Changing a minibinder against a phage protein

The starting design is a 66-residue helical minibinder, modeled against a coil-containing protein from an unclassified Caudoviricetes phage.

Target sequence: MFKSVTAVALLWCGIYYDLHIESREEIKMSNFTTELKTVKARKEHDCDCYQRVMESGYALIDFDEKYHDELNKLAGNKGKIEVGEEHFEWSGCFDGEMFTAKANKVMHELVCEMEWFDE

Starting binder: QLVIDRYFLRLLRRNPRRFRRFMLDRFRARAGRPITLAQAKELYPEDWATARRLFRRYRRARRRAQ

Modelled complex:
């Protein structure tokens, strides 16, 4: 016995479930970032902006001389924000994932000038 | 003035670091001297904006594919 009453009920339940699931899935957190905080490093941290510089494929001479001292410092310490260094910290949400980022102040200025955050 | 065509879009998708290097070399050839990235942005703002727009499209496409 394959009577339509049972099949119709299952069909309606499936339609209702799909509508509920689709409606809930449309409610997602928007992308955002917080304002920068200036904090003092209590331990070493990776500089997220220097990471972008290393990934860029550019060399030291491709950047203005005002960045060279800090670029050389970060190359020498393997891209670390040093203990006691005042640096920038910010957080946000991107594609539903929360993140926290930290950067040397000079490297943050470099990345802003290059407009690499908009990438 | 930068020439952007299908070949350079293909290069961007396959090797974005090489594309970045190529674009800087084109800026330098146009300037006739070894300018920095910041100087290229100041001297050729329309071409700079075009290169940045292409990179942003590439980055968004890769994130959505992953």
């Amino acid at each position: 016995m394959f009577k339509s009453v049972t099949a119709v009920a299952l069909l309606w339940c499936g339609i209702y479930y799909d509508l509920h699931i689709e409606s809930r899935e449309e409610i997602k957190m928007s992308n955002f970032t917080t304002e920068l905080k200036t904090v003092k490093a209590r331990k070493e941290h990776d500089c997220d902006c220097y990471q972008r510089v290393m990934e860029s494929g550019y060399a030291l001479i491709d950047f203005d001389e005002k960045y060279h001292d800090e670029l050389n410092k970060l190359a020498g310490n393997k891209g670390k924000i040093e203990v006691g260094e005042e640096h920038f910290e910010w957080s946000g949400c991107f594609d539903g994932e929360m993140f926290t980022a930290k950067a040397n102040k000079v490297m943050h200025e470099l990345v802003c000038e290059m407009e690499w955050f908009d990438e | 003035q930068l020439v952007i065509d299908r070949y350079f879009l293909r290069l961007l998708r396959r090797n974005p670091r090489r594309f970045r290097r190529f674009m800087l070399d084109r800026f330098r050839a146009r300037a006739g001297r070894p300018i920095t990235l910041a100087q290229a942005k100041e001297l050729y703002p329309e071409d700079w904006a075009t290169a940045r727009r292409l990179f942003r499209r590439y980055r968004r496409a890769r994130r959505r594919a992953q």

Binder helices 2, 3 and 4 face an acidic surface with hydrophobic patches. Leu37 rests against target Tyr58, Phe63 and Met114, and its backbone hydrogen-bonds to that of target Asp62. Nearby, binder Leu24 lies against target Tyr58 and Asp62, while basic side chains pair with target Asp62, Glu115 and Glu119.

All structures and binding effects here are computed, and none has been tested experimentally. Each mutant is made from the best design so far, and changes always refer to the binder.

Q: Do Arg20Leu, Leu37Arg and Phe55Val affect binding?

A: They seem to: predicted binding weakens sharply, and the mutant cannot be placed reliably. Arg37 brings charge to a hydrophobic patch, and Leu20 cannot keep the salt bridge to target Glu119. Either could be costly.

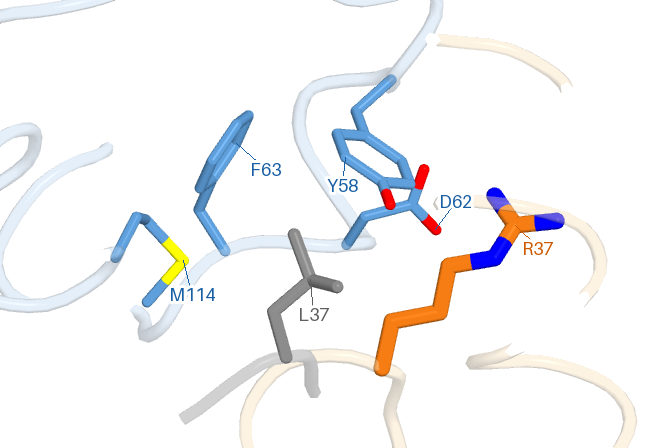
Leu37Arg on the earlier pose, with the old side chain gray, the new one orange, and target Tyr58, Asp62, Phe63 and Met114 blue. Each close-up shows one of several predicted models, with close polar atoms joined by dashes; the description keeps to bonds found in a majority of the models.

Q: Where does the mutant with Leu24Ile and Thr36Ile land relative to the best design so far?

A: Far below it in the predictions, with no dependable pose. Isoleucine lacks the hydroxyl that loop residue Thr36 offers target Asp64, and its branching near the backbone may fit helix position 24 poorly.

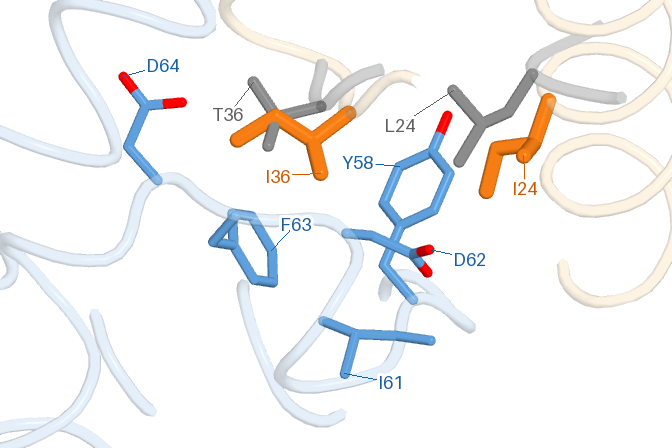
Leu24Ile and Thr36Ile on the earlier pose, near target Tyr58, Asp62 and Asp64.

Q: Is combining Arg17Lys, Leu37Pro and Arg52Met an upgrade or a downgrade?

A: A large predicted downgrade, with the placement uncertain. Proline lacks a backbone NH, which may undo the hydrogen bond to target Asp62. Met52 also gives up the charge that paired with target Glu119.

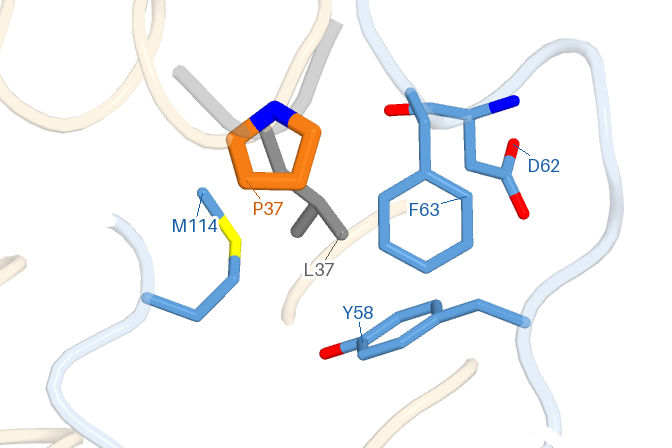
Leu37Pro on the earlier pose, near target Tyr58, Asp62, Phe63 and Met114.

Q: How does the mutant with Arg20Lys, Arg28Leu and Leu37Lys compare in affinity?

A: It is predicted to fall far short, and no clear pose emerges. Leu28 cannot form the salt bridge to target Asp62, and Lys37 puts charge where leucine met hydrophobic side chains.

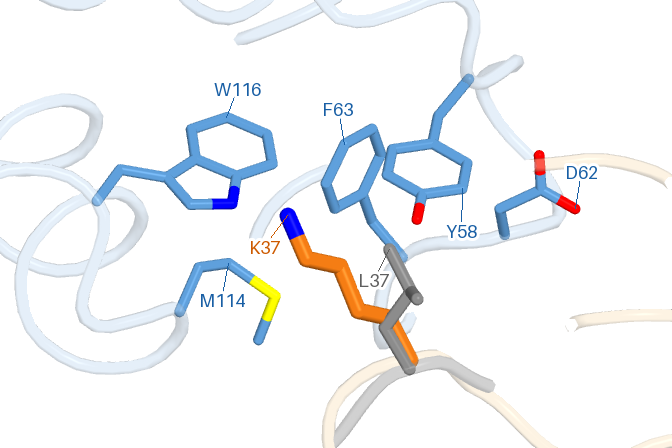
Leu37Lys on the earlier pose, near target Tyr58, Phe63, Met114 and Trp116.

Q: Do Ala51Phe, Arg52Ile and Phe55Asp, all in helix 4, affect binding?

A: They seem to: predicted binding improves, and this becomes the best design so far. Phe51 grazes target Tyr58, Ile52 keeps contact with target Glu115, and Asp55 has no lasting partner. The pose shifts, bringing binder Met23 to target Trp12 and binder Leu54 to target Leu19. That new fit may outweigh the lost salt bridges to target Glu119.

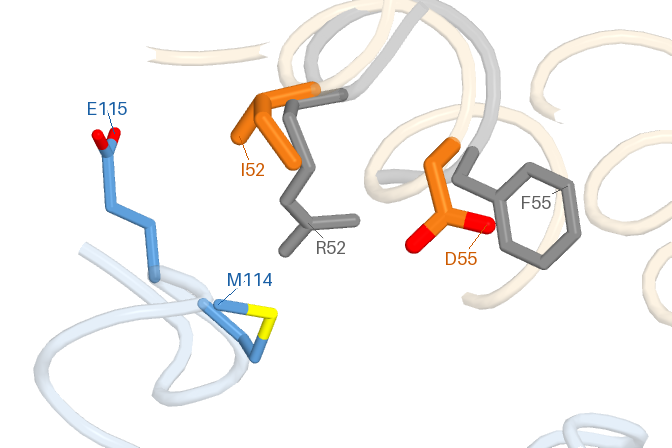
Arg52Ile and Phe55Asp near target Met114 and Glu115, with the old binder laid onto the new pose.

Q: Where do Phe27Glu, Leu37Lys and Arg56Thr leave the design?

A: Far below the best design so far, with no trustworthy predicted pose. Phe27 lay against target Trp12, and Arg56 hydrogen-bonded to the backbone of target Glu115 and Phe117. Glutamate is probably too polar for the first job and threonine too short for the second, while position 37 is charged again.

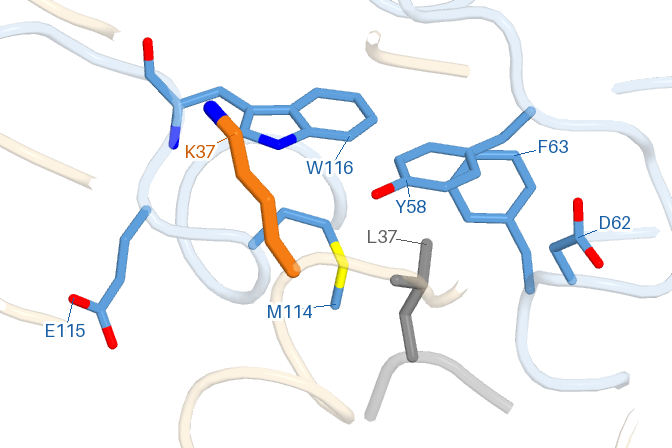
Leu37Lys on the earlier pose, near target Tyr58, Asp62, Phe63 and Met114.

Q: Are Ala38Tyr and Arg59Val an upgrade or a downgrade?

A: A predicted downgrade. In helix 3, Tyr38 presses against target Glu113 and Met114, which alanine only brushed. However, Val59 loses the salt bridge to target Asp118, and the pose shifts, breaking binder Trp48's hydrogen bond to target Glu115.

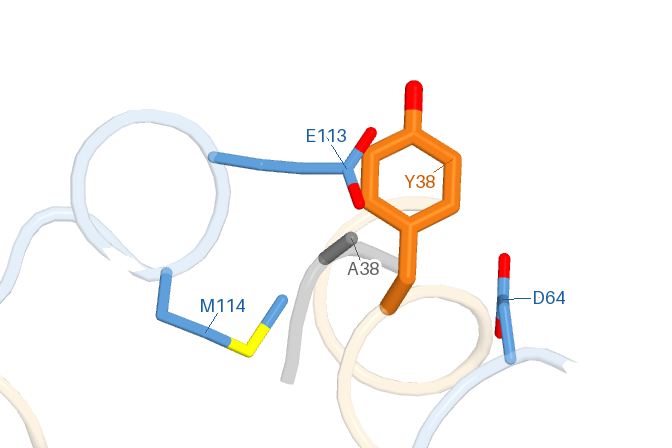
Ala38Tyr beside target Asp64, Glu113 and Met114.

Q: How does the mutant with Phe27Met and Arg56Lys compare?

A: Its predicted affinity falls far short. The pose shifts, Met27 loses target Trp12, and Lys56 only skims the target backbone that arginine hydrogen-bonded. The charge is unchanged, so arginine's reach and broad hydrogen-bonding tip may be what matters.

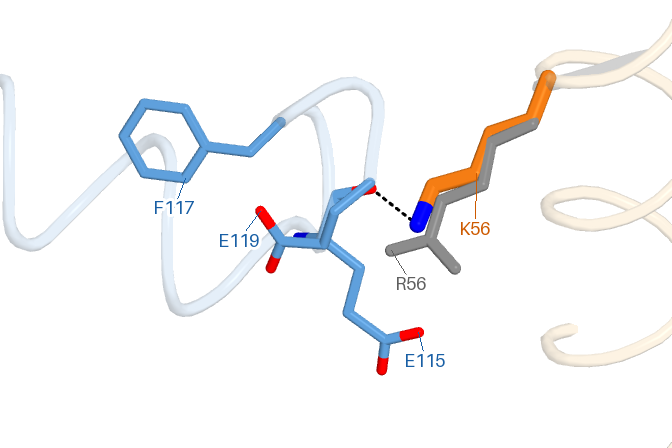
Arg56Lys near target Glu115, Phe117 and Glu119, with the old binder laid onto the new pose.

Q: Do Arg20Lys, Glu46Leu and Arg56Pro affect binding?

A: They seem to: predicted binding weakens greatly, and the pose is unresolved. Glu46 had no regular target partner, whereas Arg20 lay against target Ser56 and Tyr58. Pro56 is a likely culprit, since it removes arginine's hydrogen bonds and may kink helix 4.

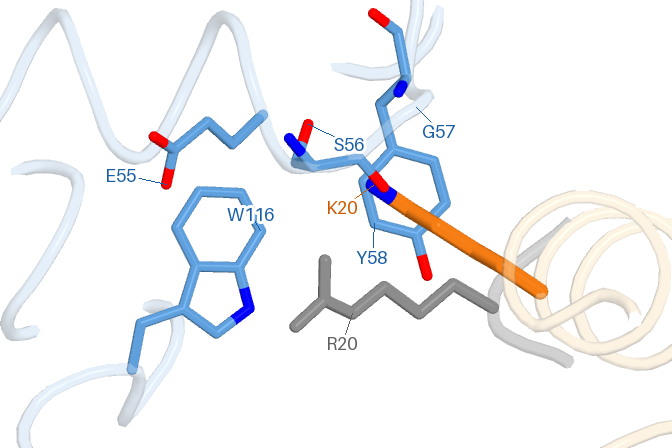
Arg20Lys on the earlier pose, near target Ser56, Gly57 and Tyr58.

Q: Where does the mutant with Arg20His and Ala38Ser land?

A: Above the best design so far in the predictions, so both changes carry forward. His20 keeps arginine's contacts with target Ser56 and Tyr58, and Ser38 adds a hydrogen bond to target Glu113 with little extra bulk. Binder Leu37 now reaches target Trp116, and binder Asp55 pairs with target Arg52, although binder Thr36 and Trp48 lose hydrogen bonds.

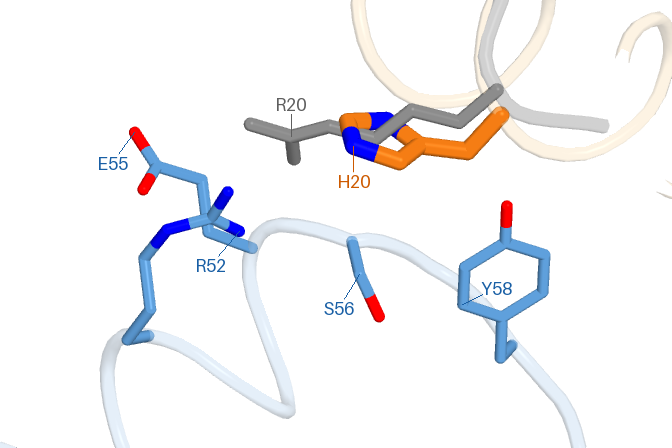
Arg20His beside target Arg52, Glu55, Ser56 and Tyr58.

Q: Is combining Leu9Glu, Leu12Tyr and Arg26Gln an upgrade or a downgrade?

A: A predicted upgrade, and all three are kept. In helix 1, Glu9 gives up leucine's contact with target Gly14, and position 12 still has no stable partner. Gln26 stays against target Val8. The pose shifts, and binder Arg60 pairs with target Asp95 as binder Arg13 leaves target Glu22. These contacts do not clearly explain the gain.

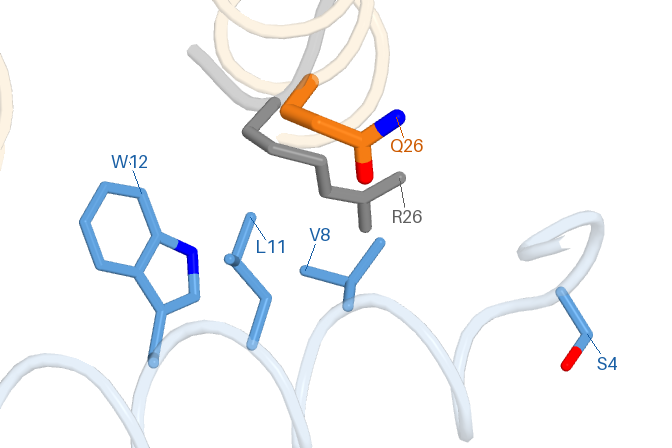
Arg26Gln near target Val8, Leu11 and Trp12.

Q: How does the mutant with Leu24Ala and Ser38His compare?

A: It is predicted to fall far short. His38 keeps the hydrogen bond to target Glu113 and spreads over target Phe63, Asp64, Tyr67 and Met114, while Ala24 loses target Asp62. The extra contacts may reflect crowding, or may simply fail to make up for the missing leucine.

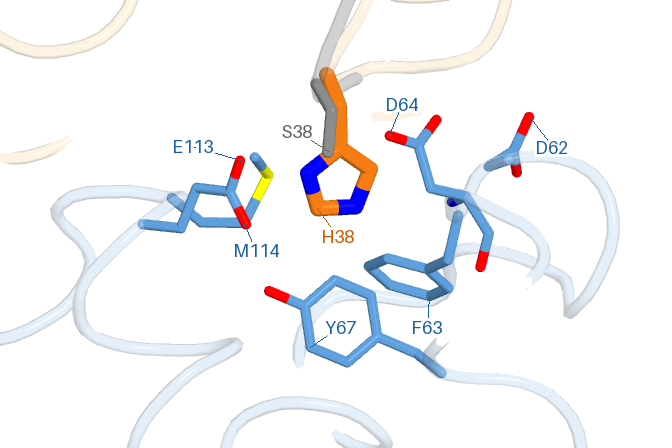
Ser38His among target Phe63, Asp64, Tyr67, Glu113 and Met114.

Q: Do Arg28Lys and Arg60Tyr affect binding?

A: They don't appear to: predicted binding is about the same, and neither is kept. Lys28 preserves the salt bridge to target Asp62, and Tyr60 trades a salt bridge to target Asp95 for a hydrogen bond and close contact. Each seems an adequate stand-in.

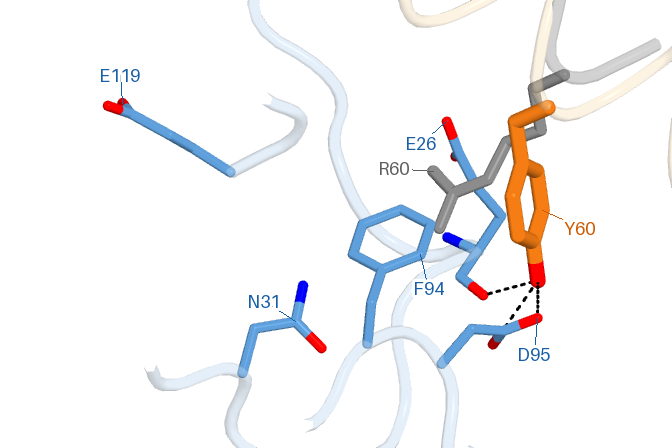
Arg60Tyr near target Phe94 and Asp95.

Q: Where do Tyr12Phe, Phe22Ala and Leu37Pro leave the design?

A: Far below the best design so far in predicted binding. Position 12 stays clear of the target, and Ala22 loses target Leu11. Pro37 still meets target Tyr58, Phe63 and Met114, but loses Trp116 and the backbone hydrogen bond to Asp62. Being hydrophobic is probably not enough here.

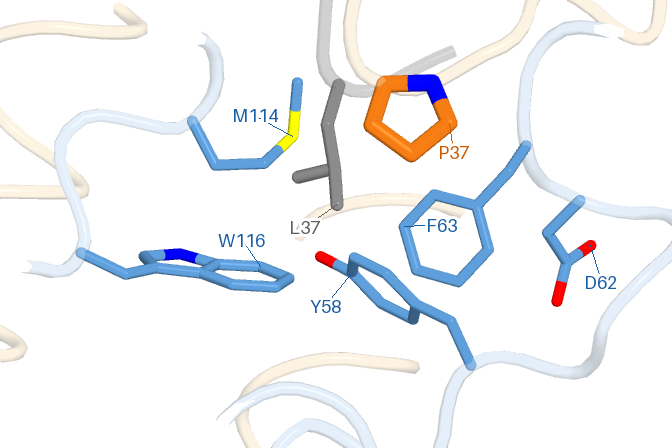
Leu37Pro beside target Tyr58, Asp62, Phe63, Met114 and Trp116.

Q: Are His20Arg and Leu54Val an upgrade or a downgrade?

A: A predicted downgrade. Arg20 adds a hydrogen bond to the backbone of target Glu55, and Val54 settles against target Ile15 and Leu19. But the contacts of binder Leu37 with target Trp116 and binder Asp55 with target Arg52 vanish. Both appeared when His20 came in, hinting that histidine allows a better overall fit.

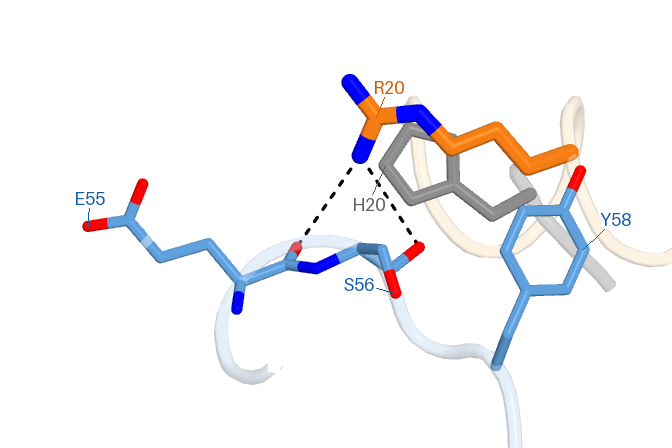
His20Arg beside target Glu55, Ser56 and Tyr58.

Q: How does the mutant with Asp5Leu, Ser38Phe and Ile52Asn compare?

A: Its predicted affinity falls far short. Leu5 reaches target Asp18 and Leu19, and Asn52 trades contact with target Glu115 for a hydrogen bond to the target's Met114 backbone. Phe38 covers more surface but cannot hydrogen-bond to target Glu113. The pose shifts, weakening the hold of binder Leu37 and Arg56, which may outweigh the additions.

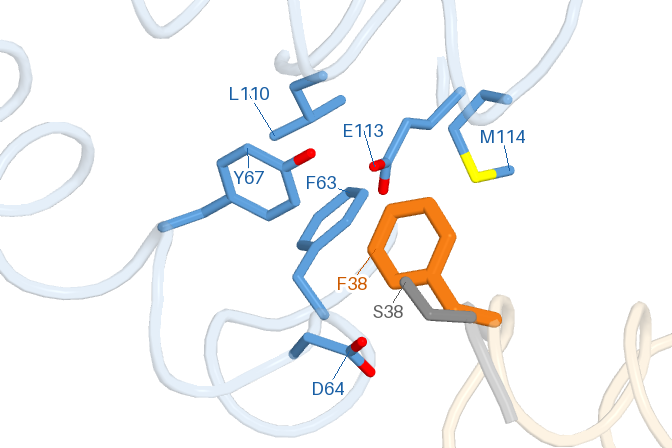
Ser38Phe among target Phe63, Asp64, Tyr67, Glu113 and Met114.

Q: Do Leu24Ala, Ile52Val and Arg57Trp affect binding?

A: They seem to: predicted binding weakens sharply. Val52 keeps target Glu115, but Ala24 hardly reaches target Tyr58, and Trp57 swaps a salt bridge to target Asp18 for contact with target His20. The pose shifts, and binder Arg21 parts from target Asp62, suggesting that helix 2 has loosened.

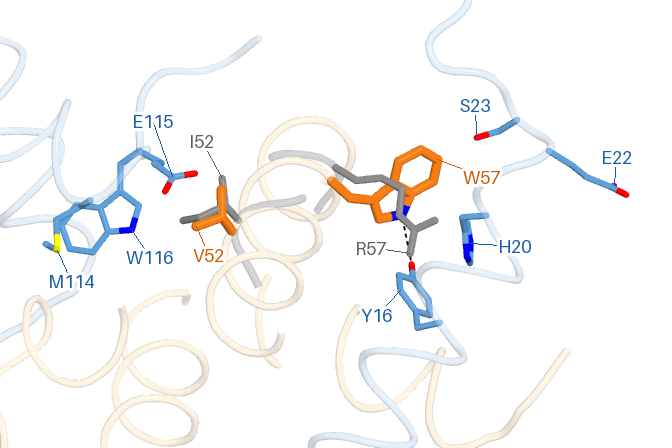
Arg57Trp and Ile52Val, with target His20, Met114 and Glu115.

Q: Where does the mutant with Arg53Tyr and Arg64Met land?

A: On par in the predictions, so the best design so far stands. Tyr53 lies more fully against target Leu19, and Met64 gives up a faint contact with target Asp95. Both helix 4 arginines were marginal, which may explain the tolerance.

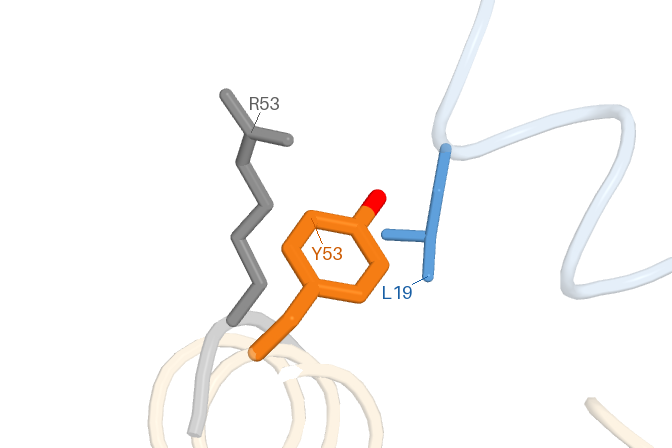
Arg53Tyr beside target Leu19.

Q: Is combining Phe22Trp, Asp47Pro and Phe51Met an upgrade or a downgrade?

A: A predicted downgrade. Trp22 moves from target Leu11 to Ala7, Pro47 touches target Leu11 as well as Trp12, and Met51 loses a light contact with target Tyr58. Binder Leu37 also loses target Trp116, perhaps costing more than the new contacts around target Trp12 return.

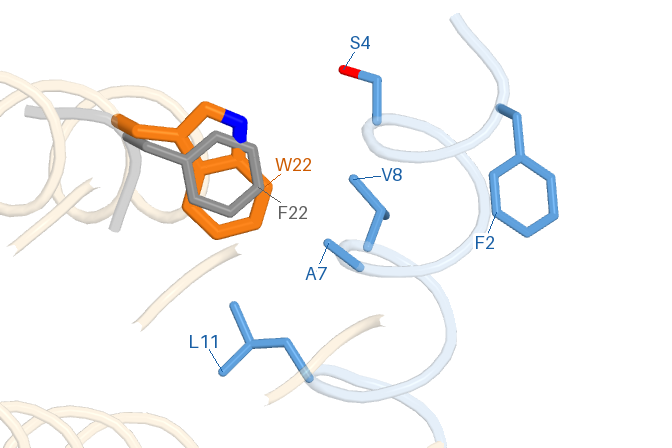
Phe22Trp near target Ala7, Val8 and Leu11.

The best design overall carries Leu9Glu, Leu12Tyr, Arg20His, Arg26Gln, Ala38Ser, Ala51Phe, Arg52Ile and Phe55Asp. It is predicted to bind far better than the start, with a confidently modeled interface.

Final binder: QLVIDRYFERLYRRNPRRFHRFMLDQFRARAGRPITLSQAKELYPEDWATFIRLDRRYRRARRRAQ

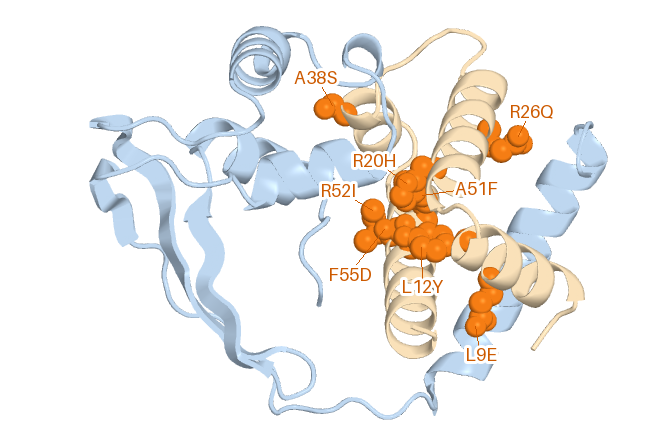
The final complex, with the target pale blue, the binder pale orange and the changed side chains as orange spheres.

Changes always came in groups, so the role of any one is an inference. The predictions favor a hydrophobic center: binder Leu37 against target Tyr58, Phe63, Met114 and Trp116, with its backbone bonded to target Asp62, and binder Leu24 alongside. Every mutant replacing either leucine fares far worse. Around them, the favored binder has histidine at 20, a small hydrogen-bonding serine at 38 and isoleucine at 52, with Phe22 against target Leu11.

The predictions also favor matched charges at the rim. Binder Arg21 and Arg28 (where lysine seems acceptable) meet target Asp62, binder Lys41 meets target Glu115, and binder Arg57 and Arg59 meet target Asp18 and Asp118. Binder Asp55 faces target Arg52, and position 56 seems to need arginine to reach the target's backbone. They disfavor charge or proline at 37, alanine or isoleucine at 24, and bulky rings at 38, even when those rings touch more of the target.